Student: The target is an Eisenbergiella protein of the nucleotidyl transferase AbiEii/AbiGii toxin family, possibly a single domain of it.

Target sequence: MNIPMKIDITTGDEITPRQIDYRYKCMFEEKSVLVKAYTLETILAEKYETVMRRNIGNTRARDFYDLFVLMKIKKNEIRWDILKEAVLATSKKRGSWEELKEYRKIIEEMRESDFLRRVWKKYKEENTYSEGIKFKDTLDTILEIGIMLEK

Starting nanobody: QVQLVESGGGLVQAGGSLRLSCAASGRTSSINVMGWFRQAPGKEREFVAAIYWNIGVTYYADSVKGRFTISRDNAKNTVYLQMNSLKPEDTAVYYCAAKLSEGFFRSQRRYDYWGQGTQVTVSS

Predicted structure:
Amino acid sequence: MNIPMKIDITTGDEITPRQIDYRYKCMFEEKSVLVKAYTLETILAEKYETVMRRNIGNTRARDFYDLFVLMKIKKNEIRWDILKEAVLATSKKRGSWEELKEYRKIIEEMRESDFLRRVWKKYKEENTYSEGIKFKDTLDTILEIGIMLEK
Amino acid sequence: QVQLVESGGGLVQAGGSLRLSCAASGRTSSINVMGWFRQAPGKEREFVAAIYWNIGVTYYADSVKGRFTISRDNAKNTVYLQMNSLKPEDTAVYYCAAKLSEGFFRSQRRYDYWGQGTQVTVSS
Repeated sequence: MNIPMKIDITTGDEITPRQIDYRYKCMFEEKSVLVKAYTLETILAEKYETVMRRNIGNTRARDFYDLFVLMKIKKNEIRWDILKEAVLATSKKRGSWEELKEYRKIIEEMRESDFLRRVWKKYKEENTYSEGIKFKDTLDTILEIGIMLEK
Repeated sequence: QVQLVESGGGLVQAGGSLRLSCAASGRTSSINVMGWFRQAPGKEREFVAAIYWNIGVTYYADSVKGRFTISRDNAKNTVYLQMNSLKPEDTAVYYCAAKLSEGFFRSQRRYDYWGQGTQVTVSS
């Protein structure tokens, strides 16, 4: 299969080594926690909650792209028990926990959105590394995350 | 700091149409989403339609999709609900609501301001 995007550019640049390095080299006594870095899980949780919360009003196509690519490239590195805790913590902090229980309906709302399809189309036109990724594929990936979090 | 006043309710025959209006006043620039909800006698309040104030994106409950249209008039700070092909099961008190935060447009608990409601009755 020909992957139309540059994996290293997409993953490294979006989760930037600078952000990870900054937290990893933090001067505080919690270096072992930061090194264990639920960085992948923390990033996934933040983006997952944001996409669900913003729903059909989300103008940031990057959120859909990042979730898709992280799942495509890093799926085997995800510790799902840790991701579940990260989503719980993020959603409780932001007050979205109860609504996230309806993730299937939220995703269906996004599938029905012509606005989001246009946002995604524009994103693809401006970001050639995302060619070949259908908006549907990003939503299927987000659905997979939601299903795995229920288990 | 936001006041909502609905109008346009009334009695209509099945198959008929009504247009509800919701005039917003006060700090309307803080509004993110406007929504319509309805409550029939003996039932829980339910979501009908929503519109994202600044980008005009809309969403509809399945029970009204294709028959109802939510729209806005930015100059008048007014949201409309055009209800066509009305059915007896559309009989309810209709509430306009405003939401200051983004997202979760179906969750009535997320709406910060509510109108008093306007009665819509659809006769057989």

Where is the site?

Tutor: It spans target helices and loops, around R53 to G57 and G95 to F115, and faces mainly the binder's CDR2 and CDR3 loops. Numbering is sequential along each chain. The structures, and the binding verdicts drawn from their interfaces, are computed rather than measured.

Student: Should I expect F104E to boost binding?

Tutor: No, expect a steep decline. In CDR3, F104 rests against target R53, S96 and E99, and its backbone hydrogen-bonds to that of R53. With glutamate, no reliable binding mode emerges, plausibly because a negative charge replaces the ring beside acidic E99.

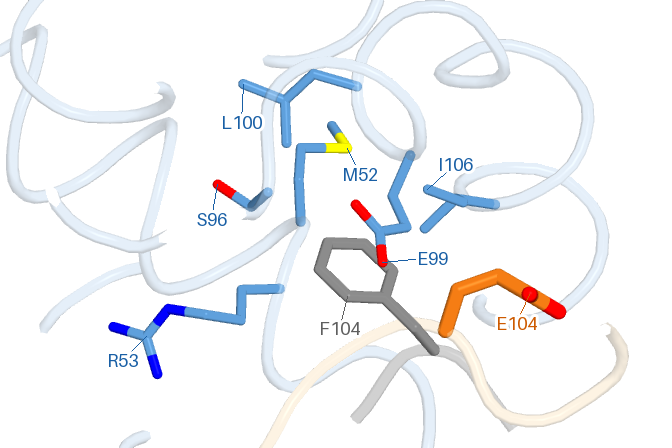
F104E near target R53, S96 and E99, with the old side chain gray, the new one orange and target residues blue. Throughout, dashed lines are the polar contacts of just the one model drawn; the text follows the consensus of the predictions, so the two can differ.

Student: Could V57R+F105Y weaken the interaction?

Tutor: Yes, it is predicted to weaken it greatly. V57 in CDR2 touches target I56 and F115, while F105 in CDR3 touches target N55 and I56. The candidate has no dependable placement. Added polarity around I56 may be unwelcome, but this pair cannot separate the swaps.

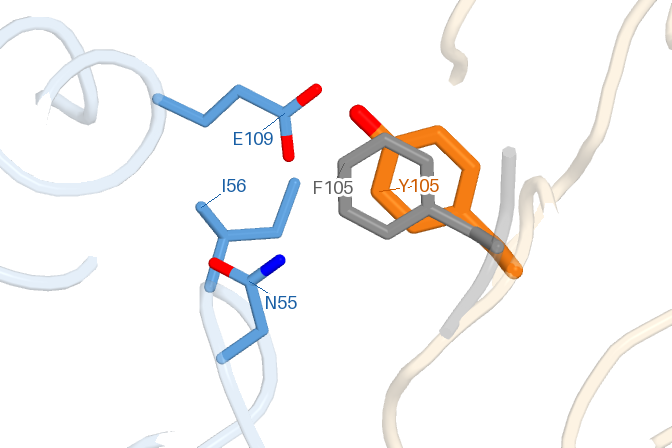
F105Y beside target N55, I56 and E109.

Student: Does G103N favor or disfavor binding?

Tutor: It favors predicted binding and is carried forward. The CDR3 glycine only grazes target R53 and R54, whereas asparagine lies against R53 and hydrogen-bonds to it. Binder R109 also gains a hydrogen bond to the target's G95 backbone. These gains apparently outweigh losing the binder's Y52 hydrogen bond, I55 packing and E102 salt bridge with target R54, G57 and R53, respectively.

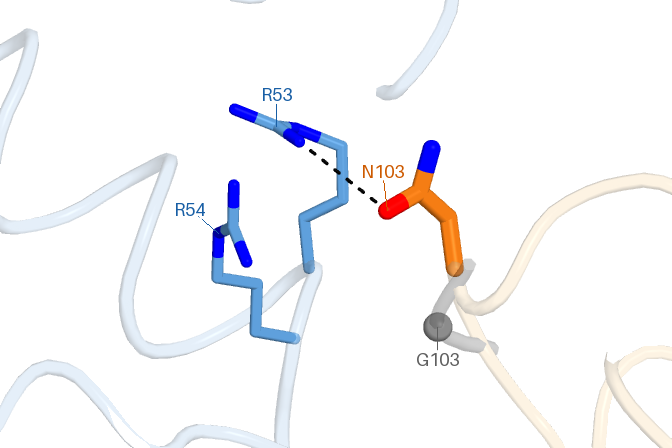
G103N beside target R53 and R54.

Student: Would I55L+N103E bind better or worse than the best design so far?

Tutor: Neither; predicted binding is about the same, so the pair is not kept. In CDR2, leucine retains target F115 and adds G57. Glutamate trades the hydrogen bond with target R53 for a salt bridge, while binder R110 now sits near that same positive residue. The effects may offset each other.

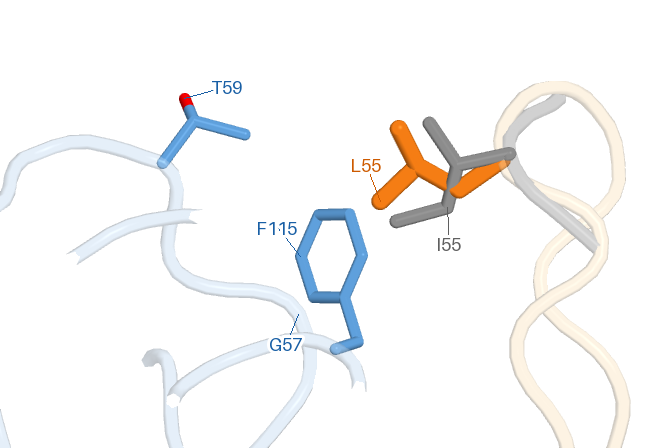
I55L beside target G57, T59 and F115.

Student: For F104R+R106Q, which way does binding move?

Tutor: Sharply downward in the prediction, leaving no convincing complex. The candidate gives up both the F104 ring and the salt bridges from CDR3's R106 to target E102 and E109. Either loss could matter.

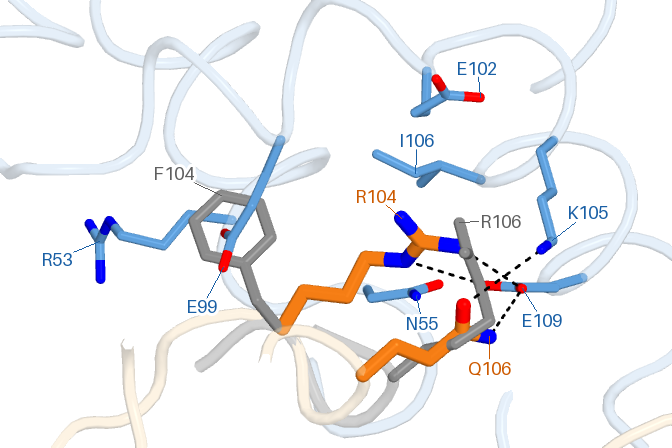
F104R+R106Q among target R53, E99, E102 and E109.

Student: True or false: V57W would cost some binding.

Tutor: True, a large loss is predicted, and the binder's placement becomes uncertain. Valine fits against target I56 and F115. Tryptophan is also hydrophobic, so its bulk is the likelier problem.

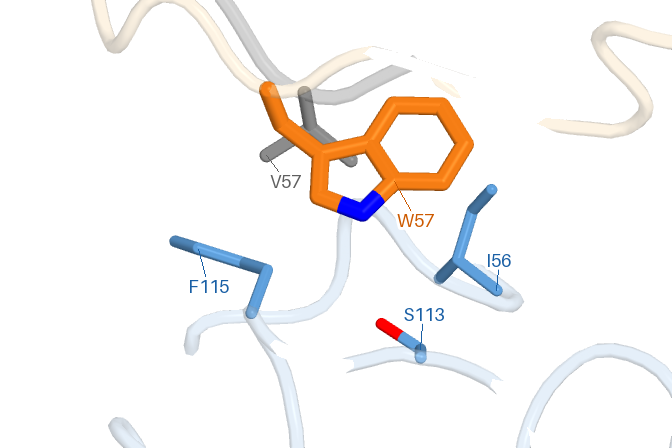
V57W beside target I56, S113 and F115.

Student: Should I expect R106E to boost binding?

Tutor: No, expect a large decline. Arginine lies along target K105 and E109 and pairs with the target's acidic E102 and E109. Reversing its charge probably turns attraction into repulsion, and no reliable arrangement remains.

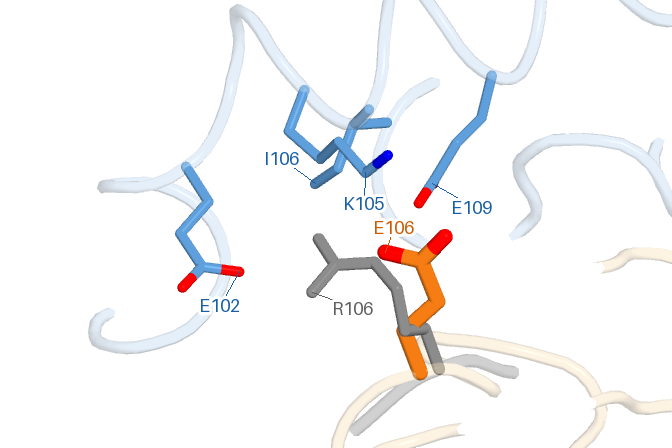
R106E laid onto the earlier design's pose, near target E102, K105 and E109.

Student: Could Y52F+I55G weaken the interaction?

Tutor: Yes, severe weakening is expected, with no well-defined complex. In CDR2, Y52 contacts target I56 and G57, and I55 covers target F115. One swap removes a hydroxyl; the other removes a whole side chain and may loosen the loop. Their separate costs are unknown.

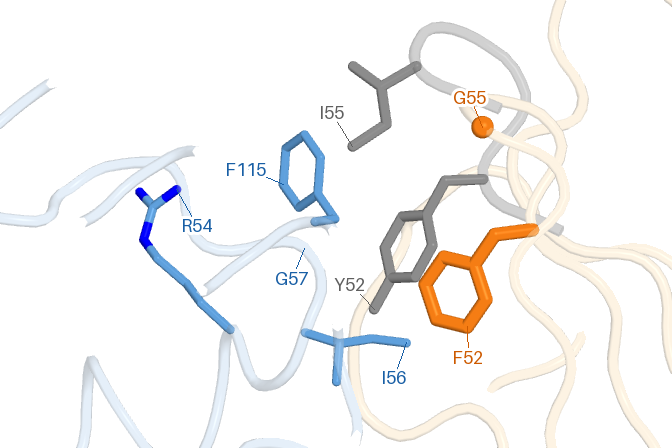
Y52F+I55G near target R54, I56, G57 and F115.

Student: Does F105Y alone favor or disfavor binding?

Tutor: It strongly disfavors modelled binding. Phenylalanine sits against target N55, I56 and E109, and adding just a hydroxyl leaves no trustworthy placement. Perhaps that spot lacks room or a suitable partner for a polar group.

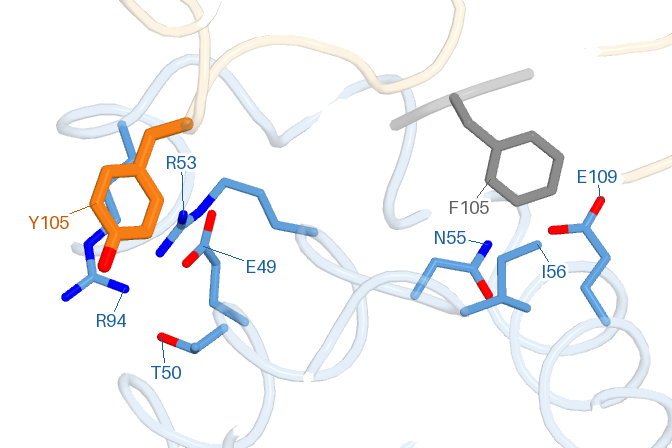
F105Y laid onto the earlier design's pose, near target N55, I56 and E109.

Student: Would N103Y+R109K bind better or worse than the best design so far?

Tutor: Better, by prediction, and both swaps are kept. Tyrosine gives up the hydrogen bond to target R53 but lies against both R53 and R54. Lysine, also in CDR3, preserves the salt bridge to target E99 while losing the bond to G95. Aromatic rings pack well against arginines, which may help, though neither swap is isolated.

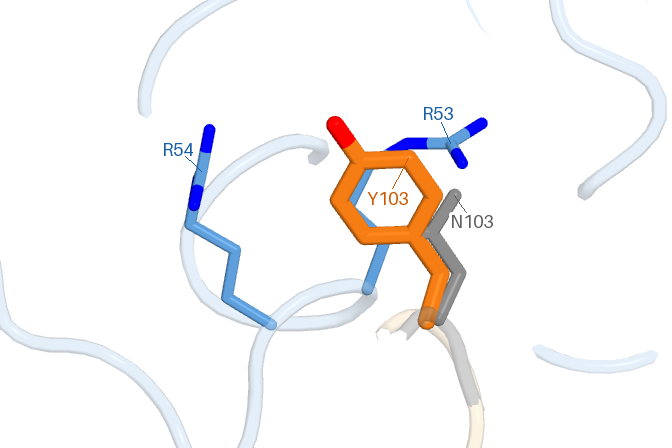
N103Y beside target R53 and R54.

Student: For Y59T+F105I, which way does binding move?

Tutor: Predicted binding falls steeply. In CDR2, Y59 contacts target I56 and E109 and hydrogen-bonds to E112; binder F105 also meets I56 and E109. No credible complex forms, perhaps because smaller, branched side chains cannot fill the space these rings occupy.

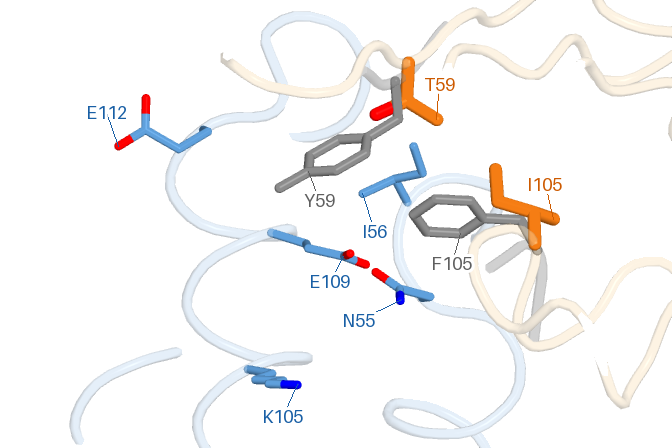
Y59T+F105I among target N55, I56, E109 and E112.

Student: True or false: I55L+T58I would cost some binding.

Tutor: False; it gains predicted binding and becomes the best design so far. Leucine again reaches target G57 as well as F115. CDR2 position 58 only brushes target I56 before and after, so contacts reveal little about its role. Since I55L brings no gain alongside N103E, leucine cannot take sole credit.

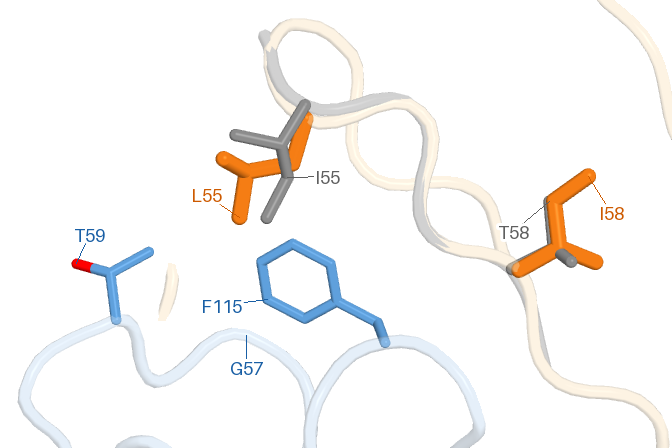
I55L+T58I with target G57, T59 and F115.

Student: Should I expect S107G to boost binding?

Tutor: No, expect a sharp drop, with no settled binding mode. This CDR3 serine hydrogen-bonds to target E99. Glycine removes the hydroxyl and may also make the loop too flexible.

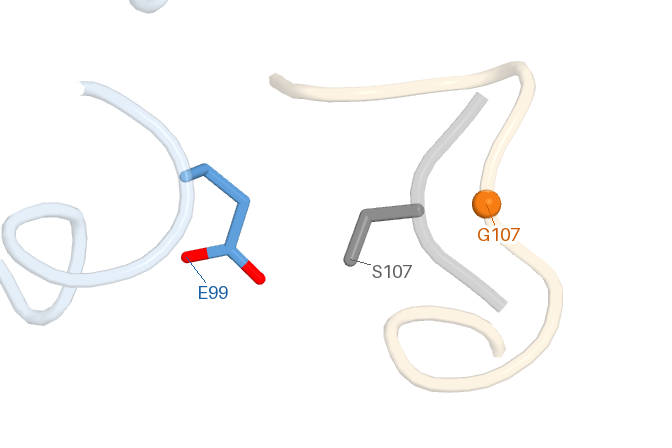
S107G beside target E99.

Student: Could Y103F+S107G weaken the interaction?

Tutor: Yes, the predicted weakening is large. Phenylalanine keeps the packing against target R53 and R54, but target E99 loses both its hydrogen bond from binder S107 and its salt bridge with binder K109. Binder R110 no longer sits near target R53's like charge, yet that does not compensate. Given its effect alone, S107G is the likely cause.

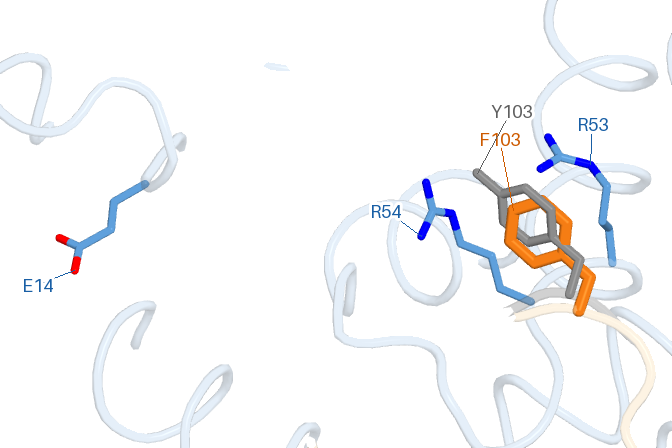
Y103F beside target E14, R53 and R54.

Student: Would Y59A bind better or worse than the best design so far?

Tutor: Worse, according to the prediction. Alanine hardly reaches target I56 and loses the contacts with E109 and E112. A new salt bridge from binder framework D62 to target K105 apparently cannot make up for the tyrosine.

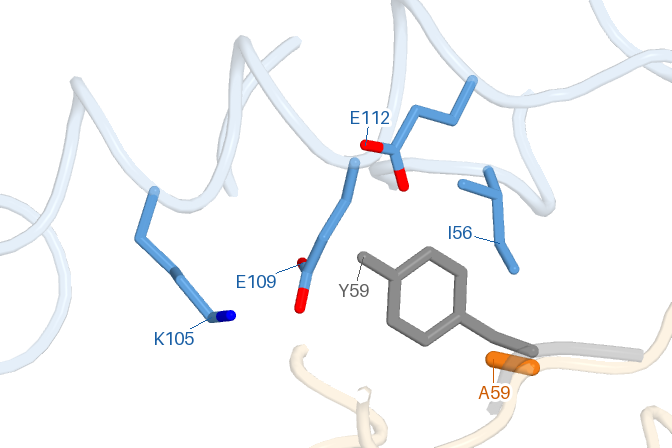
Y59A near target I56, K105, E109 and E112.

Student: Which design comes out best overall?

Tutor: The one carrying I55L+T58I+G103Y+R109K, which is predicted to bind far better than the start, with a confidently modelled interface.

Its sequence: QVQLVESGGGLVQAGGSLRLSCAASGRTSSINVMGWFRQAPGKEREFVAAIYWNLGVIYYADSVKGRFTISRDNAKNTVYLQMNSLKPEDTAVYYCAAKLSEYFFRSQKRYDYWGQGTQVTVSS

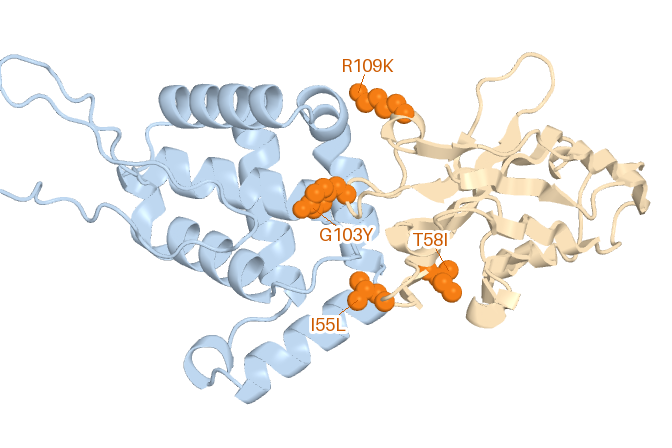
The whole final complex, with the target pale blue, the binder pale orange and side chains that differ from the start as orange spheres.

Student: What does this target want from a binder?

Tutor: The predictions favor close hydrophobic packing around target I56, G57 and F115, supplied by binder Y52, L55, a compact V57, Y59 and F105. They also favor aromatic rings at binder positions 103 and 104 against target R53, with F104 adding a backbone hydrogen bond.

Around that packing, they favor complementary polar partners: binder R106 for target E109; binder S107, K109 and R110 for target E99; binder Y59 and K65 for target E112; and binder E102 for target R54. On the binder, they argue against negative charge at 104 or 106, great bulk at 57, an added hydroxyl at 105, glycine at 107 and trimming away the ring at 59.